# A nanobody on the helices of a DUF222 protein

The nanobody covered a mostly helical surface of a DUF222 domain-containing protein from Mycolicibacterium, where a patch of aromatic and aliphatic side chains lay beside a rim of charged ones. All structures and binding effects described here were computed, and only experiments could confirm them.

Target sequence: MTVLHQPGCNTARPDWITGVAAKLALREGRHDSARDMEIMGWCRAAAMQFVDARIRAFVPLLVERIVSDRIRRERDRRR

Starting nanobody: QVQLQESGGGLVQAGGSLRLSCAASGSISRINVMGWYRQAPGKEREFVAGISTTGFTNYADSVKGRFTISRDNDTVYLQMNSLKPEDTAVYYCAALRWSGRRPENAKMYWGQGTQVTVSS

Computed backbone of the complex, before any changes:
């Protein structure tokens, strides 16, 4: 979901975080809104680690990598 | 240390195509992301495209639909189609190496650059 500035609204999120979370949810293949929210939370937390402008353009790809690894480790533990 | 070697640049007419390659060597374990940046005369270096080790890609808006990034082991490719004079720049390969522990230990490595010139 794309968030635009609006008068009186104090909530915004970068489009790239939503895009990364959506792609990860699709790749996992679950159809579960609670899981979608969980993945979004992990993406936000990972993104907060890398607010340094020096690597900014690569951060979405790094966030995808970090959260993808977490999803895979969860799956491997269940086996 | 990581060494990045670009190739494939050159002179091409508008509407043409080029394929850039970037081979990574040295201490290449834990390279998480590779990609391309470009810098035109008088402008800041800008992101073009990137790819993660799991195949996730991202593109600058100005190149979406025309450029395709791909990866084969330690080599990353940038297929550039429908080239425009505005694409004229030095193209730099970049790699982000990070162990997964402390964010401040993430390190960017850069190639020497390869010139792409698009004439009308």

The target's patch included F50, I55, F58, L61 and L62, and its rim R27, E64, R65 and D69. Numbering is sequential along each chain, with no antibody scheme. Each mutant was built on, and compared with, the best design so far, called the parent.

## CDR loops over the hydrophobic patch

The first mutant combined S52G, L96Y and P103N. Binder S52 had hydrogen-bonded to target E64, L96 had rested on target I55, F58 and L62, and P103 on target Q49 and F50. The set was predicted to be harmless but no improvement, so the parent stayed. Tyrosine kept leucine's partners, while the serine's bond and the proline's packing disappeared. Gains and losses may have cancelled.

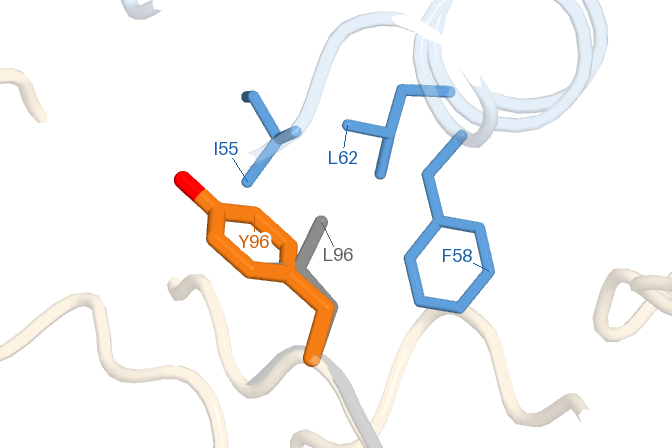
L96Y beside target I55, F58 and L62, with the old binder overlaid on the new pose (old side chain gray, new orange, target blue). Here and below, any dashes link polar atoms that lie close in one sampled model; the text counts only contacts that most of the models share.

Next came N32H, N58I and A106I, at binder positions that had touched target L62, L61 and, faintly, I55, respectively. Predicted affinity was higher, and this became the parent. The histidine lay against target R65, binder I58 against target P60 and L61, and binder I106 against target F50 and L62. Burying more nonpolar surface plausibly helped, though no single mutation could be credited.

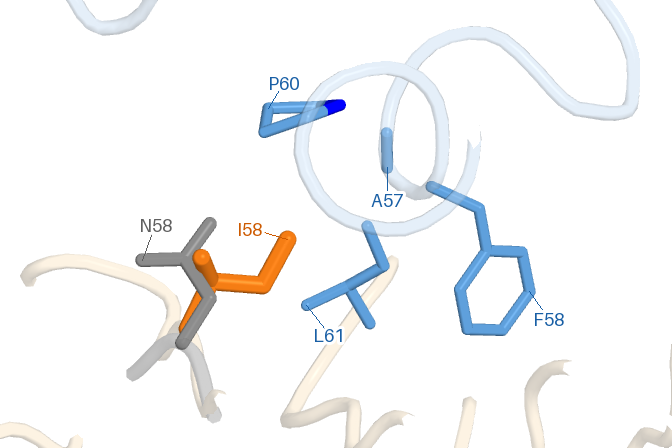
N58I beside target A57, F58, P60 and L61.

S52A, F56G and A94L arrived together. The serine had engaged target E64 and R65, the phenylalanine target V20, K23, L61 and E64, and the alanine target F58. This mutant scored below the parent. Leucine still met target F58, but the shortened CDR2 residues only grazed target L61, so lost packing and hydrogen bonding were likely costs.

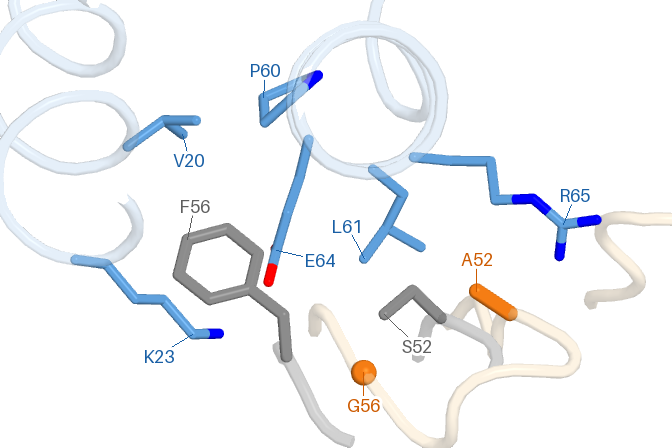
F56G and S52A near target V20, K23, L61, E64 and R65.

G35A added a methyl group where the binder's glycine had just brushed target F58. It was predicted to be harmful. No reliable binding arrangement emerged, leaving crowding as only a possible explanation.

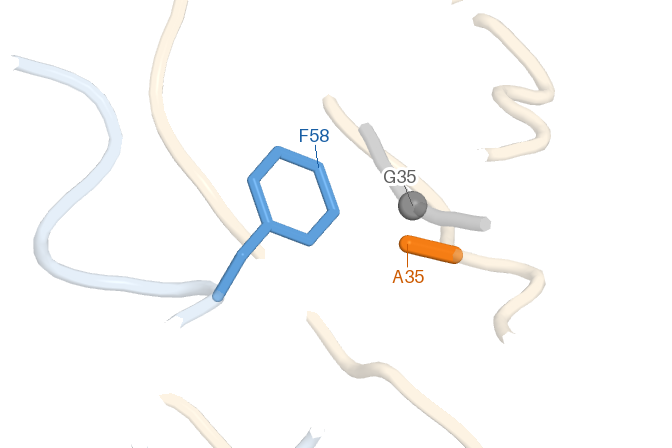
G35A next to target F58.

Another mutant carried R30N, T53R and I58K. Binder R30 had lacked a steady partner, T53 had hydrogen-bonded to target R65, and I58 had covered target P60 and L61. Predicted affinity was lower, and the nanobody could not be placed with confidence. Positive charges near an arginine and a nonpolar surface may have been poor matches.

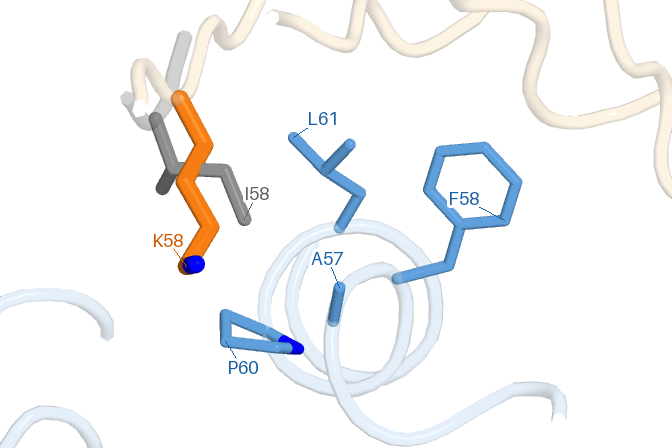
I58K beside target A57, F58, P60 and L61.

## Around target E64, R65 and D69

S52V replaced the serine that bonded to target E64 and leaned on R65. The mutant was predicted to bind more weakly, and its placement was uncertain. Valine is branched and has no hydroxyl, so it probably suited this polar spot less well.

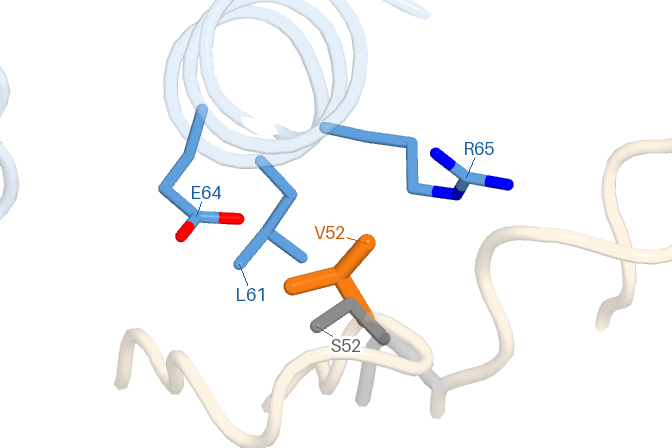
S52V near target L61, E64 and R65.

H32E changed the CDR1 histidine lying against target R65. It was superior by the score and was carried forward. The glutamate formed a salt bridge with that arginine, while binder R101 paired with target D69, despite also approaching the like charge of R65. Better charge pairing was the likely benefit.

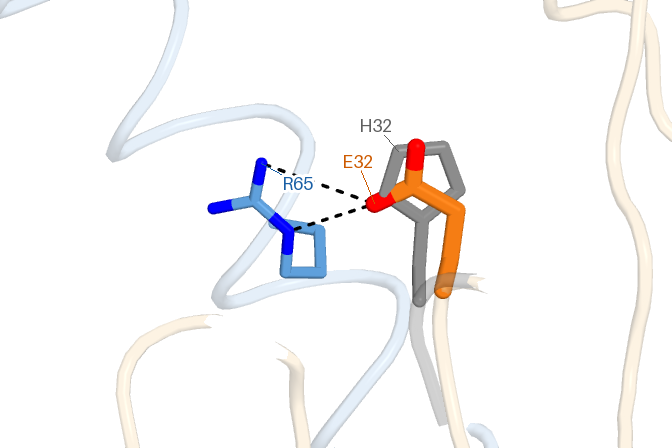
H32E beside target R65.

G100L put a side chain on a CDR3 glycine that had made no consistent contact. The result scored below the parent. Leucine scarcely reached target I66 and D69, and binder R101 lost its salt bridge, suggesting that glycine's flexibility helped position the loop.

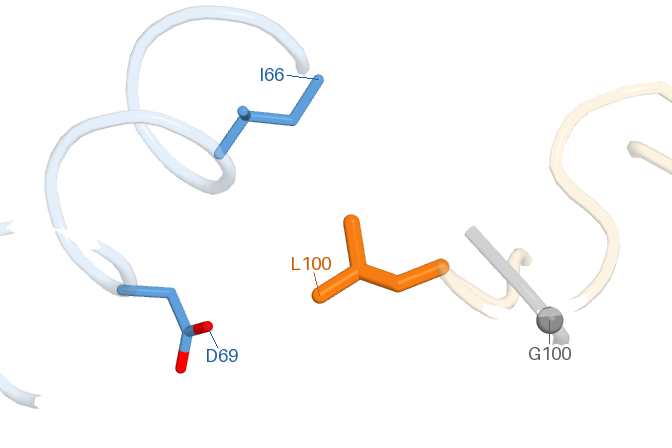
G100L near target I66 and D69.

## Target F58 and its surroundings

M108L exchanged the methionine resting on target F58 for a branched side chain. Predicted affinity was about the same, and the parent was retained. Leucine only skimmed target R54 and F58, so the methionine's close packing seemed dispensable.

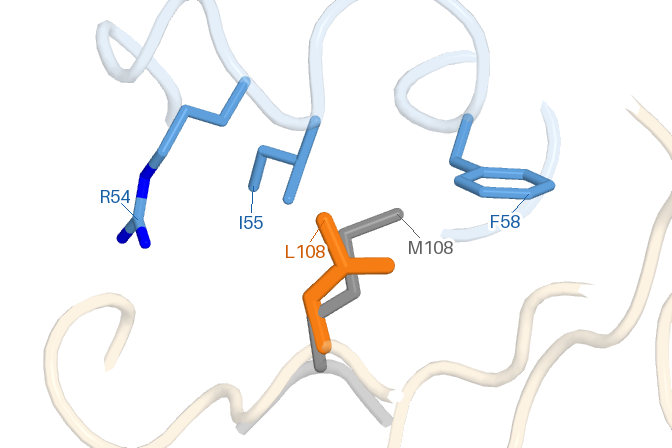
M108L near target R54, I55 and F58.

G35F, Y59M and I106V were then combined. The glycine had brushed target F58, the tyrosine had no regular partner, and the isoleucine had covered target F50 and I55. Predicted affinity was far lower. The nanobody sat differently, with its F35 on target F50 and L62, its V106 on target A45, and its M59 grazing target F58. A ring at position 35 may not have fitted the original arrangement, consistent with G35A, but its effect was not isolated.

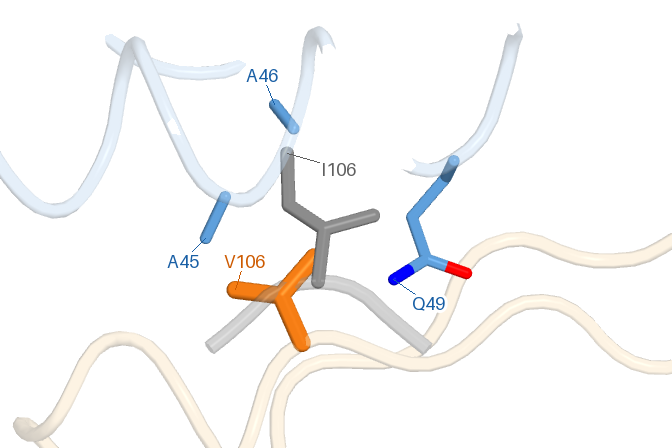
I106V near target A45, A46 and Q49, with the old binder overlaid on the new pose.

## Along CDR2

F56I removed the binder's aromatic ring from target V20, K23 and E64. This mutant was predicted to bind much more weakly. With no dependable model of the complex, the reason remained a guess: a broad, flat ring may span these side chains in a way isoleucine cannot.

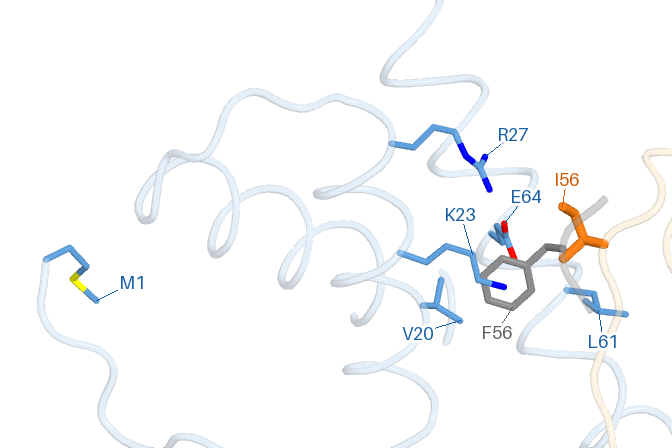
F56I among target V20, K23, R27, L61 and E64.

T54R replaced a threonine that hydrogen-bonded to target E64. It was inferior by the score. The arginine made a salt bridge with that glutamate but sat near target R27 and R72, and binder S52 and T53 lost their hydrogen bonds. Repulsion and disturbed neighbours apparently outweighed the new pairing.

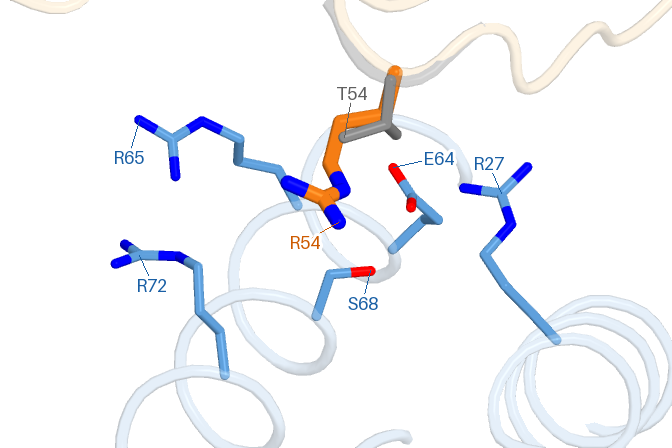
T54R among target R27, E64, R65 and R72.

Y59K altered a binder tyrosine with no lasting hold on the target. It was predicted to be harmless, though it did not displace the parent. Lysine found no steady partner either, which probably explained the indifference.

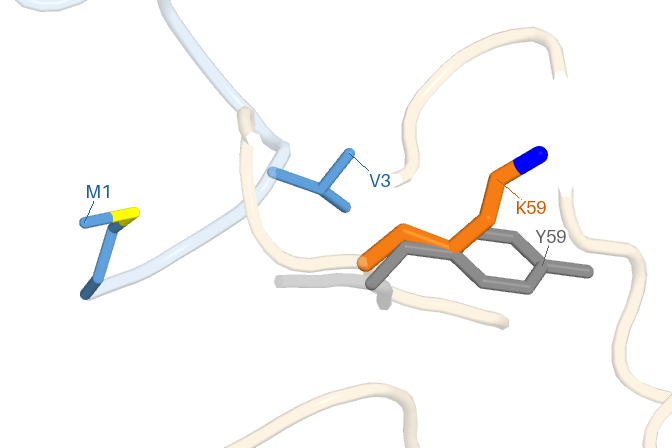
Y59K shown with target M1 and V3.

T53Y, I58Y and Y59I followed. The threonine had bonded to target R65, the isoleucine had covered target P60 and L61, and the tyrosine had no stable contact. The combination scored below the parent. Both new tyrosines kept their predecessors' partners and position 59 stayed unengaged, but binder S52 lost its hold on target L61, E64 and R65. The added bulk may have shifted the loop.

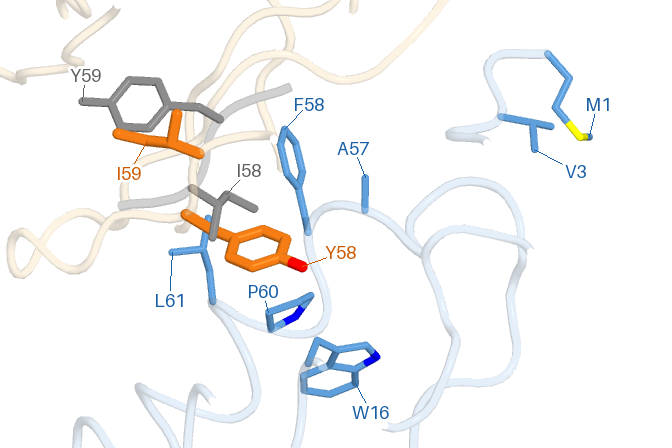
I58Y and Y59I shown with target M1, V3, P60 and L61.

T54G removed the threonine side chain that bonded to target E64. The mutant was predicted to bind more tightly and became the parent. In place of that bond, the glycine's backbone hydrogen-bonded to target R27, and binder I106 regained contact with target L62. Glycine perhaps let the loop settle closer without upsetting its neighbours as arginine had.

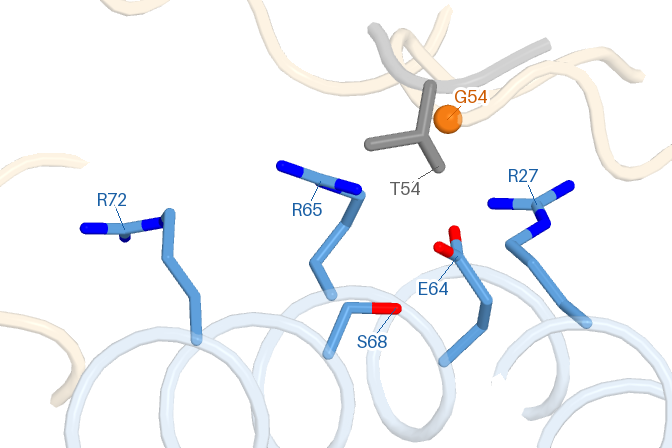
T54G among target R27, E64, R65 and R72.

## Where the patch meets the rim

E32H restored histidine in place of the glutamate paired with target R65. Predicted affinity was lower. Histidine hardly reached the arginine, and the bridge from binder R101 to target D69 also vanished. Mirroring H32E, this supported the value of a negative charge here.

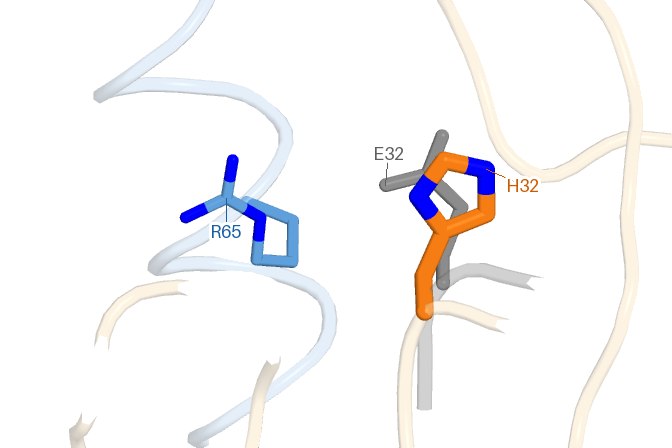
E32H beside target R65.

V33S swapped out the valine seated on target F58 and L61. It scored far below the parent. Serine kept only F58, and binder S52, G54 and I106 lost contacts with target R65, R27 and L62, respectively. The valine likely served as a hydrophobic anchor that also steadied the other loops.

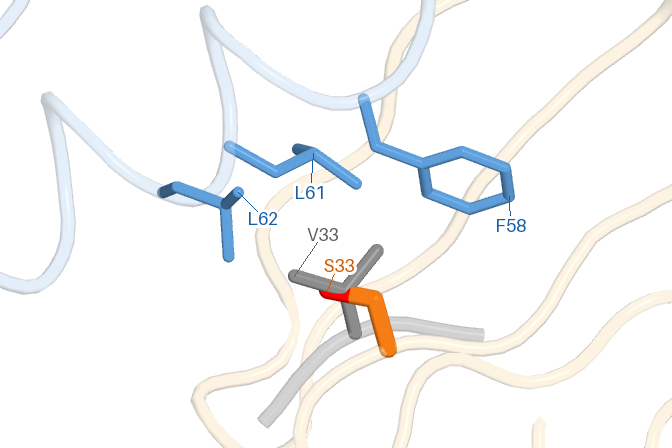
V33S against target F58, L61 and L62.

G100L was tried again on the newer parent, whose G100 still lacked a steady contact. It was predicted to be harmful. Leucine now lay against target D69, but binder R101 lost its bridge to that residue and binder W98 left target F50. The glycine seemed to matter through the loop shape it allowed.

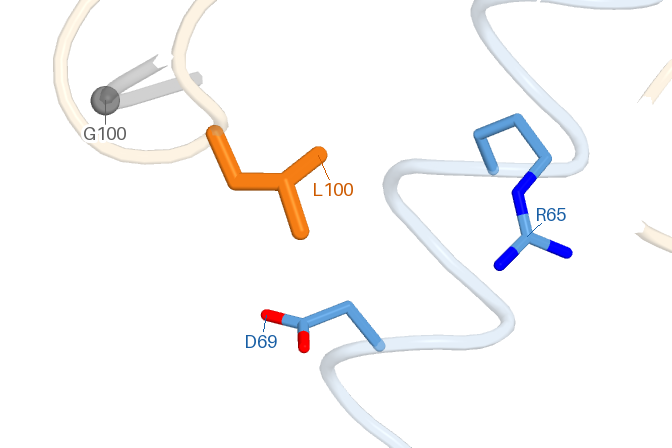
G100L near target R65 and D69, with the old binder overlaid on the new pose.

S52G, alone this time, removed the serine that bonded to target E64 and touched L61 and R65. The mutant was inferior by the score. Glycine merely grazed target L61, pointing to lost bonding and packing. In the first mutant, the accompanying mutations or the different parent may have hidden this cost.

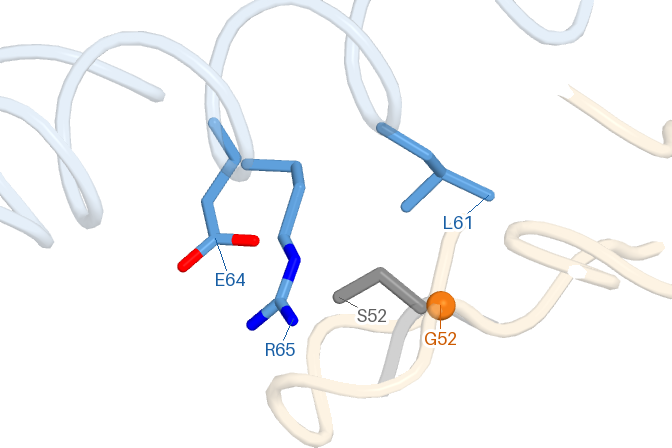
S52G near target L61, E64 and R65.

## The whole interface

The best design was the T54G mutant, which differed from the start by N32E, T54G, N58I and A106I. Its predicted affinity was far higher than the starting nanobody's, and its interface was modelled with confidence.

Final nanobody: QVQLQESGGGLVQAGGSLRLSCAASGSISRIEVMGWYRQAPGKEREFVAGISTGGFTIYADSVKGRFTISRDNDTVYLQMNSLKPEDTAVYYCAALRWSGRRPENIKMYWGQGTQVTVSS

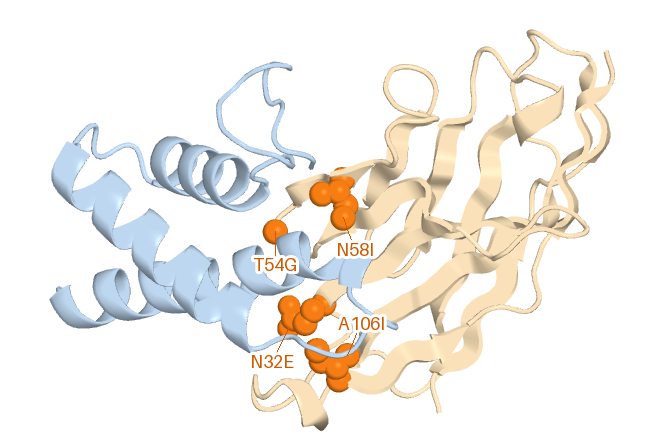
The final complex, with the target pale blue, the binder pale orange and the side chains changed from the start as orange spheres.

The predictions favored a binder that covers the target's hydrophobic patch with nonpolar side chains. Binder V33, on target F58 and L61, had the clearest support. Binder I58 and I106 arrived in a helpful combination, while Y37, F47, L96 and W98 added packing but were never tested singly. Beside the patch, binder position 56 favored an aromatic ring across target V20, K23 and E64.

At the rim, the predictions favored glutamate at binder position 32 for target R65, and a small hydroxyl at 52 for target E64, accompanied by bonds from binder T53 and R101 to target R65 and D69. Glycine was preferred at binder positions 35, 54 and 100, whereas 59 and 108 each tolerated a substitution. The changes to avoid, by these estimates, were enlarging those glycines, making V33 polar, removing the F56 ring or the S52 hydroxyl, and placing a positive CDR2 side chain among the target's arginines.